User: A tyrosine on a helix, beside a run of strands, is the landmark of this site on a YCII-related domain-containing protein.

The target sequence is: MKVRGFVQASETSEVTAEADDAETARSLVEEQVPEGYELLQVHNAMPRGGRVIATGLIRPAAVNEVEAEGADYAAARDALRAAVPDGQRLLSIVVLD

The starting minibinder, 90 residues long, is: GKEIYGYIIQERKMRIKLSDDQILELQKFLKKKSKEYGLKNPQALFEGDKITFNLMLEKGMSKEEKEKKKKIMEKIIDELEEYVEKRFLQ

Computed backbone of the complex, before any changes:
Amino acid sequence: MKVRGFVQASETSEVTAEADDAETARSLVEEQVPEGYELLQVHNAMPRGGRVIATGLIRPAAVNEVEAEGADYAAARDALRAAVPDGQRLLSIVVLD
Amino acid sequence: GKEIYGYIIQERKMRIKLSDDQILELQKFLKKKSKEYGLKNPQALFEGDKITFNLMLEKGMSKEEKEKKKKIMEKIIDELEEYVEKRFLQ
């Protein structure tokens, strides 16, 4: 049984923006997300001065493929998980013919 | 299309842990729904009782196209959960 996995960098980074309200601060964070990155979540804080600071957690969206084989699904899955490079995470497993 | 972006659409927790045979059946279900709706690459990661649904999209897809395909994927996810309830849970 052959399987294919899709892998993506696991490391995240942050972008920040501030504005007078949470909706505007969030919109500014969304504008700062670089091409090829996924915005995972946005957190707001209101420090002294009454301005909202929004922090967006971002991660590269690009994926690469890995393949593995095994006698059955469990063996193929385990071989695929072992083939995932350090610093990457598995997004999905697809059974091939 | 050489560059593919991966997006998590939803995570769902099932009331049971899925067996390997059930996982293989659900992967066939996703392939069937891909053809039915014309959605390329609906995918899932099965981890015990948790399913993470992903969509692999080509780089450069417009915001409108992404949103349309995400809505189709959400419909497929709902149909998959219904299938699990009816076929595996009763």
């Amino acid at each position: 049984m052959k399987v294919r996995g899709f892998v993506q960098a696991s490391e995240t980074s942050e972008v920040t923006a501030e504005a007078d309200d949470a909706e505007t601060a969030r919109s500014l964070v969304e504008e700062q997300v670089p091409e090829g990155y996924e915005l995972l979540q946005v957190h707001n804080a209101m420090p002294r001065g009454g301005r909202v600071i929004a922090t967006g957690l971002i991660r590269p969206a690009a994926v690469n493929e890995v393949e593995a084989e095994g006698a059955d699904y469990a063996a193929a899955r385990d071989a695929l998980r072992a083939a995932v490079p350090d610093g990457q995470r598995l997004l999905s497993i697809v059974v091939l013919d | 299309g050489k560059e593919i972006y991966g997006y998590i659409i939803q995570e769902r927790k099932m009331r049971i842990k899925l067996s390997d045979d059930q996982i293989l059946e659900l992967q066939k279900f996703l392939k069937k729904k891909s053809k039915e709706y014309g959605l390329k690459n609906p995918q899932a990661l099965f981890e015990g009782d948790k399913i993470t649904f992903n969509l692999m999209l080509e780089k450069g897809m417009s915001k409108e196209e992404k949103e349309k395909k995400k809505k189709i994927m959400e419909k497929i996810i709902d149909e998959l959960e219904e299938y699990v309830e009816k076929r595996f849970l009763q």

How do they meet?

Model: All structures and binding outcomes here come from computation rather than measurement. That tyrosine, target Y73, lies against D20, I23 and L24 of the binder's first helix. The binder's first strand pairs with the backbone of target A61 and V63, while its second and third strands cover target F6 and the stretch from L90 to V94.

User: The first step is Y5→H, in the binder's first strand. What happens?

Model: Predicted binding is about the same, so the starting design stays. Histidine keeps the tyrosine's contacts with target A61 and A62 but loses G36, a loop contact that appears dispensable.

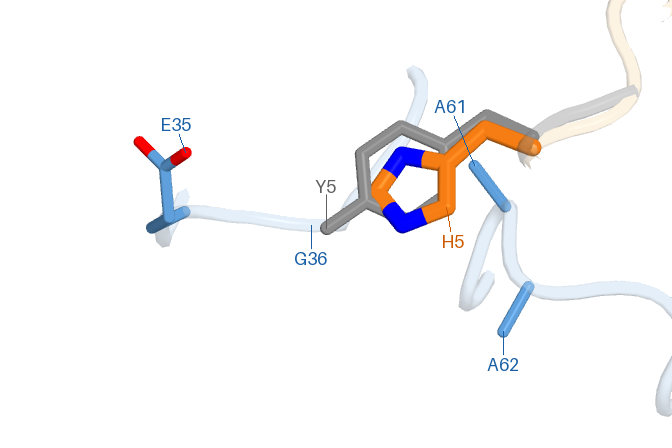
Y5→H near target G36, A61 and A62, with the old side chain gray, the new one orange and target residues blue. The close-ups each come from a single predicted structure, whose polar contacts are dashed; the text follows the consensus of the predictions, so the two can differ.

User: What about D20→N + E47→R, in the first helix and second strand?

Model: The pair is predicted to bind far worse. Binder D20 rests on target Y73 and forms a salt bridge with R77, while binder E47 grazes target R81. The variant cannot be placed reliably, so its contacts are unknown. Removing two negative charges and adding a positive one near arginines plausibly hurts, though neither substitution is isolated.

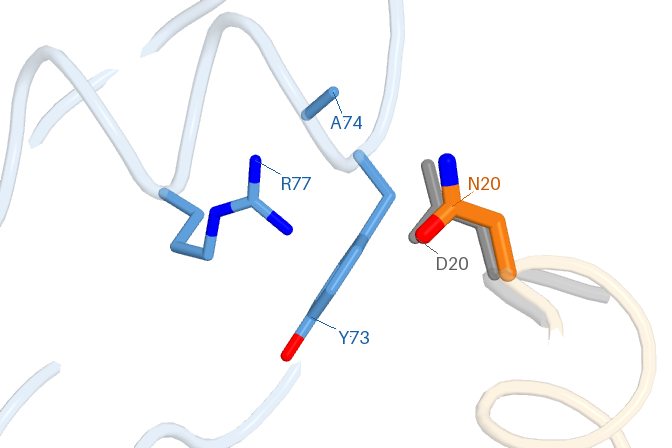
D20→N, with the variant overlaid on the earlier pose, beside target Y73, A74 and R77.

User: And L45→M + M56→E, in the second and third strands?

Model: Modelled binding is far worse, again without a dependable pose. Binder L45 lies against target L90 through I93, and binder M56 against target F6, V63 and L91. Burying a charged glutamate among those nonpolar side chains is probably costly, but the new methionine may contribute too.

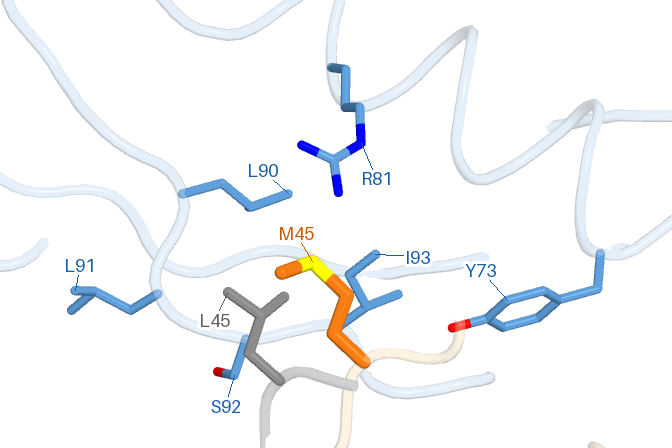
L45→M beside target L90, L91, S92 and I93.

User: What does I8→S do in the first strand?

Model: It is predicted to bind better and becomes the best design so far. Isoleucine only brushes target E38, R59 and R89. Serine hydrogen-bonds to both arginines, and its backbone bonds to E38, suggesting that a small polar residue suits this charged patch. Elsewhere, binder E47 gains a salt bridge with target R81, while some packing against target M1, L91 and V94 is lost.

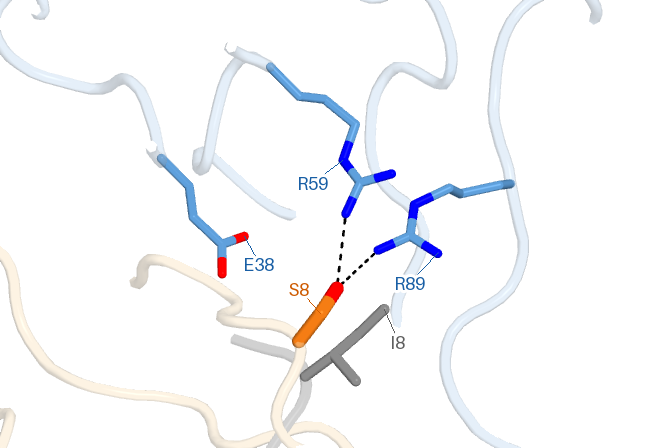
I8→S with target E38, R59 and R89.

User: With S8 carried forward, how does T52→I + D78→E fare?

Model: Worse binding is predicted, so both are dropped. These positions, in the binder's third strand and second helix, make no lasting contact with the target before or after. Binder Y7 and L45 even gain packing on target A61 and L91, respectively. The contacts do not explain the decline.

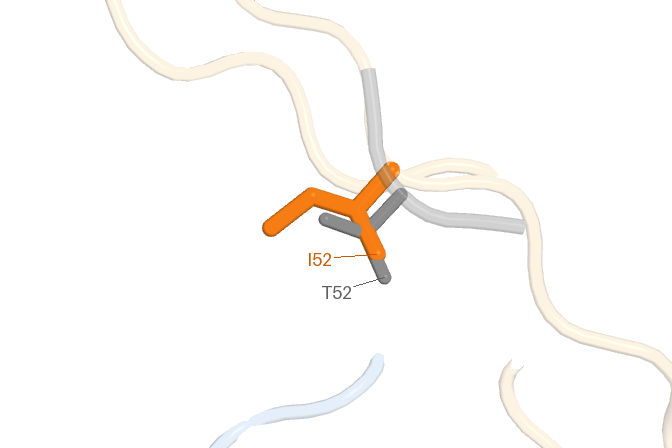
T52→I, with no target residue near enough to draw.

User: Next is Y7→F + Q27→H, in the first strand and first helix.

Model: This is predicted to bind worse than the best design so far. Phenylalanine keeps the tyrosine's contact with target E38 and adds A61. Histidine rests against target V95 but lacks the glutamine's hydrogen bonds to the backbone of I93 and V95. Binder S8 also loses its bond to target R59. Extra packing, including on target M1 and V94, seems not to repay those bonds.

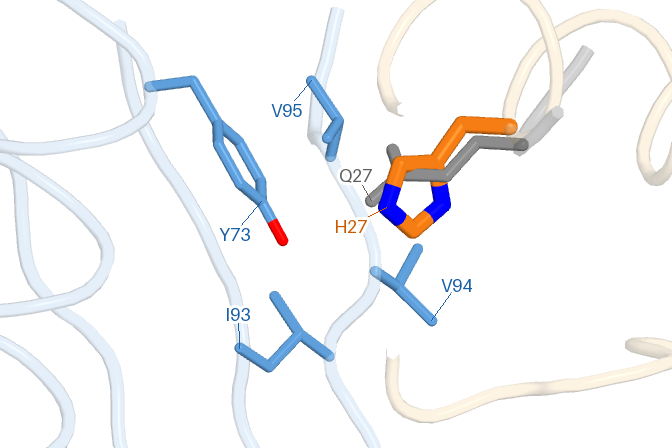
Q27→H near target Y73, I93, V94 and V95.

User: How about L24→M + L45→M, in the first helix and second strand?

Model: The prediction is for worse binding. Binder residue 24 shifts from target Y73 to V95, and residue 45 trades target S92 for L91. Binder D20 swaps its packing on target Y73 for a bond to that residue's backbone and approaches the like-charged target D72. Binder S8 loses its bonds to target E38 and R59. The longer, flexible methionines may be unsettling the wider fit.

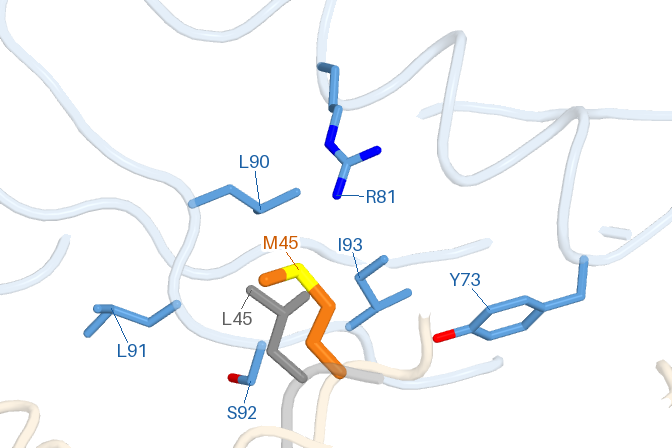
L45→M amid target Y73, R81 and L90 through I93.

User: What comes of Y5→R + K31→M, in the first strand and first helix?

Model: Computed binding hardly moves, and neither is kept. Arginine forms a salt bridge with target E35 and retains A61, but gives up the tyrosine's contacts with G36 and A62, perhaps an even trade. Binder K31 only skims target D97, and methionine finds no regular partner.

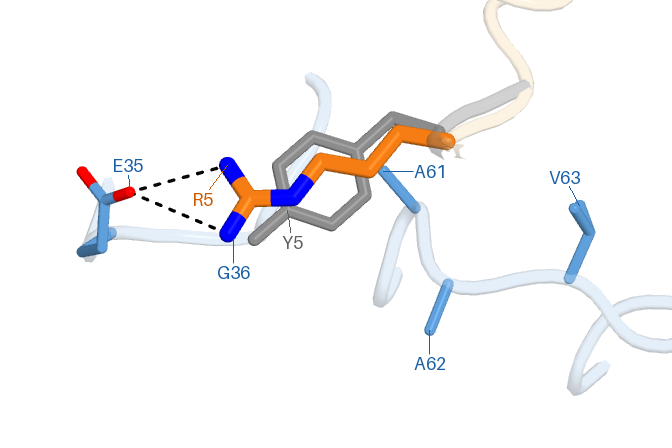
Y5→R beside target E35, G36, A61 and A62.

User: And I4→M + K31→R, in that same strand and helix?

Model: Together they are predicted to bind better, and both join S8 in the best design so far. Methionine preserves the backbone hydrogen bond with target V63 but loses the isoleucine's packing there. Arginine has no persistent target contact, where lysine brushes target D97. These contacts leave the gain unexplained, and neither substitution can take the credit alone.

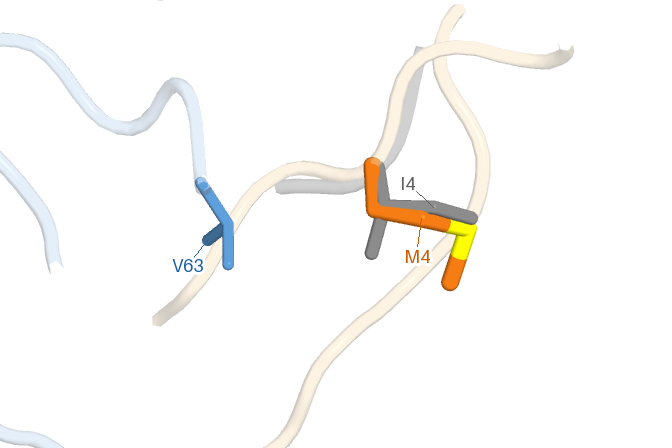
I4→M next to target V63.

User: From that design, what does Y5→E + S8→T do in the first strand?

Model: It leaves predicted binding essentially level and is not adopted. Glutamate touches target A61 but loses G36 and A62. Threonine keeps the backbone bond to target E38 and bonds to R89, whereas serine in the best design so far bonds to R59. Either hydroxyl side chain seems able to serve this patch.

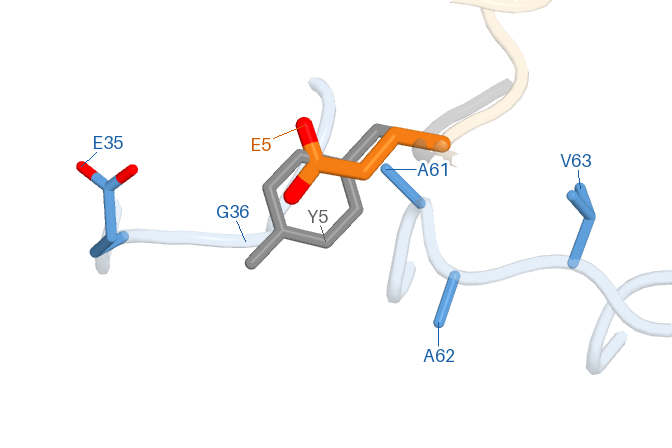
Y5→E near target E35, G36, A61 and A62.

User: What about G6→V + K63→R, in the first strand and second helix?

Model: This variant is predicted to bind far worse. Binder G6 uses its backbone to bond with target Q8 and A61. Valine loses both bonds and leans on target L91, and the backbone bond between binder M4 and target V63 also goes. A branched side chain probably leaves too little room for the strand to pair. Binder residue 63 only loses a glancing contact with target E30, making it the less likely cause.

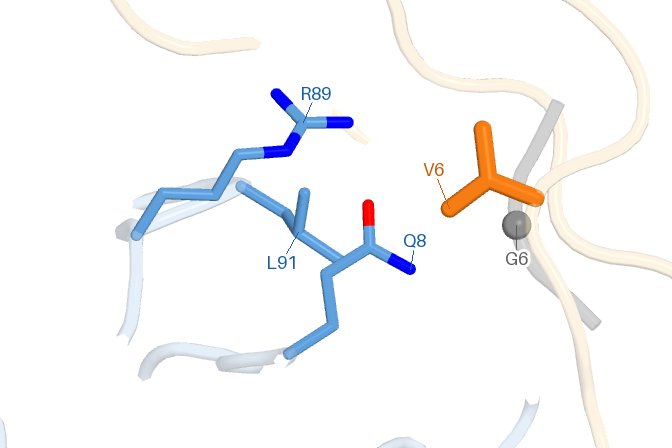
G6→V, with the old binder overlaid on the new pose, near target Q8, R89 and L91.

User: How does M4→H + L45→A turn out, in the first and second strands?

Model: Binding is expected to be far worse, and no trustworthy pose emerges. Binder M4 pairs with the backbone of target V63, and binder L45 covers target L90, S92 and I93. Alanine is probably too short to fill the leucine's space, although histidine could share the blame.

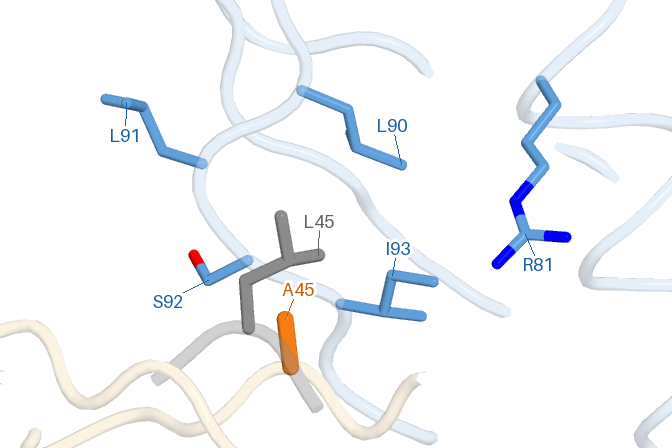
L45→A beside target L90, S92 and I93.

User: The next step is Y5→F + D20→F, in the first strand and first helix.

Model: Far worse binding is predicted. Binder F5 keeps the tyrosine's contacts. Binder F20 touches target Y73 and M1 but cannot form the aspartate's salt bridge with R77, and binder L24 loses target Y73. Since position 5 tolerates other residues, the likelier cause is replacing a small acid with a bulky ring at position 20.

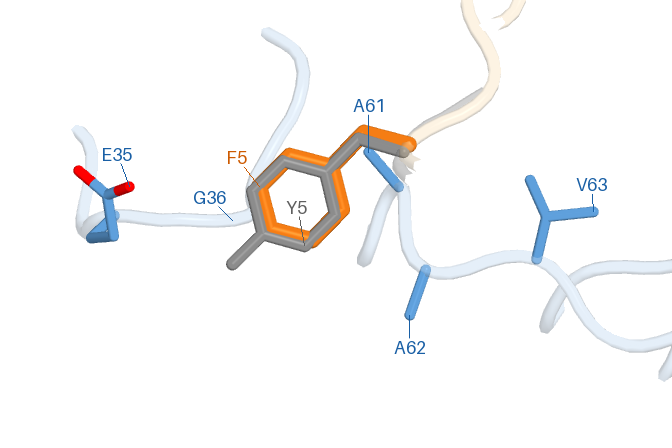
Y5→F with target G36, A61 and A62.

User: And Q27→M + E47→Q, in the first helix and second strand?

Model: That combination is predicted to bind worse. Methionine lies against target Y73 instead of bonding to the backbone of I93. Neutral glutamine only grazes target R81, where glutamate forms a salt bridge. Binder S8 also loses target R59. The polar losses plausibly outweigh new packing on target A61 and V94.

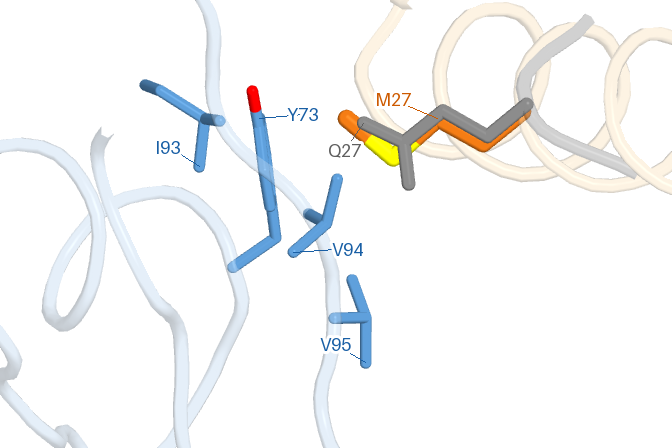
Q27→M near target Y73, I93 and V95.

User: What does Y7→R do alone in the first strand?

Model: It makes modelled binding far worse. Tyrosine rests against target E38. Arginine forms a salt bridge there, bonds to target Q8 and touches L91, but also brings positive charge close to target R59 and R89. Binder M4 and G6 lose their backbone bonds to target V63 and Q8, respectively. Repulsion and disturbed pairing probably cost more than the new contacts supply.

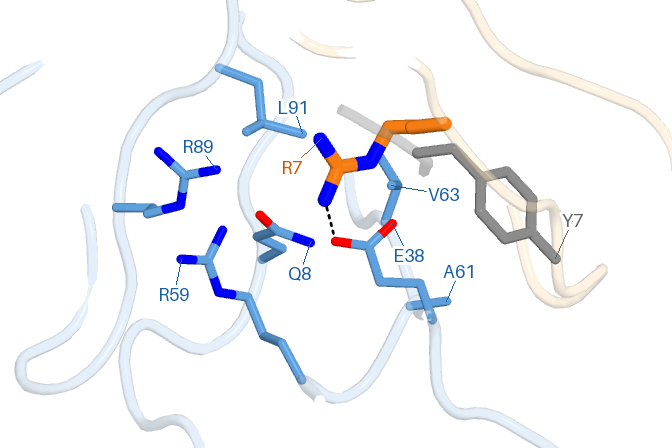
Y7→R among target Q8, E38, R59, R89 and L91.

User: What about F46→Y, in the second strand?

Model: It is predicted to bind about as well, and is not carried forward. Either ring only just reaches target R81, so the added hydroxyl appears to offer little.

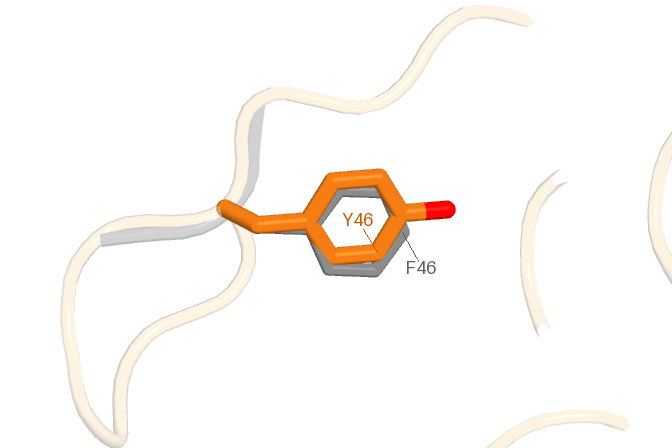
F46→Y, with no target residue close enough to show.

User: Which design is best overall?

Model: The one carrying I4→M + I8→S + K31→R, which has a confidently modelled interface and is predicted to bind far better than the start.

Its sequence is: GKEMYGYSIQERKMRIKLSDDQILELQKFLRKKSKEYGLKNPQALFEGDKITFNLMLEKGMSKEEKEKKKKIMEKIIDELEEYVEKRFLQ

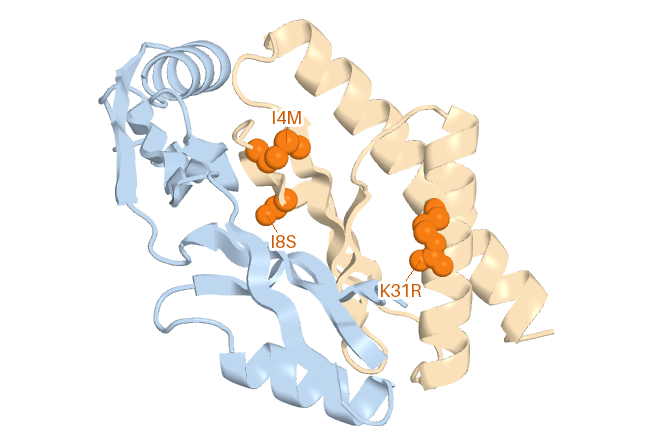
The final complex, with the target pale blue, the binder pale orange and side chains that differ from the start as orange spheres.

User: What does this target want from a binder?

Model: The predictions favor a first strand whose backbone pairs with target A61 and V63, with glycine at binder position 6 and tyrosine at 7. Position 8 suits a small hydroxyl side chain facing target E38, R59 and R89, the only gain traced to a single substitution. Binder position 5 is permissive, while M4 and R31 are favored as a pair for unclear reasons.

They also favor acids at binder positions 20 and 47, opposite target R77 and R81, and glutamine at binder 27 to bond with the target backbone. Nonpolar packing comes from binder I23 and L24 on target Y73, binder L45 on target L90 and I93, and binder M56 on target F6 and V63. These preferences rest on paired substitutions, and binder I23 is untested, as are the hydrogen-bonding Q43 and N54.

The predictions argue against bulk at binder position 6, positive charge beside the target's arginines, shrinking or charging the nonpolar contact residues, and trading hydrogen bonds or salt bridges for extra packing.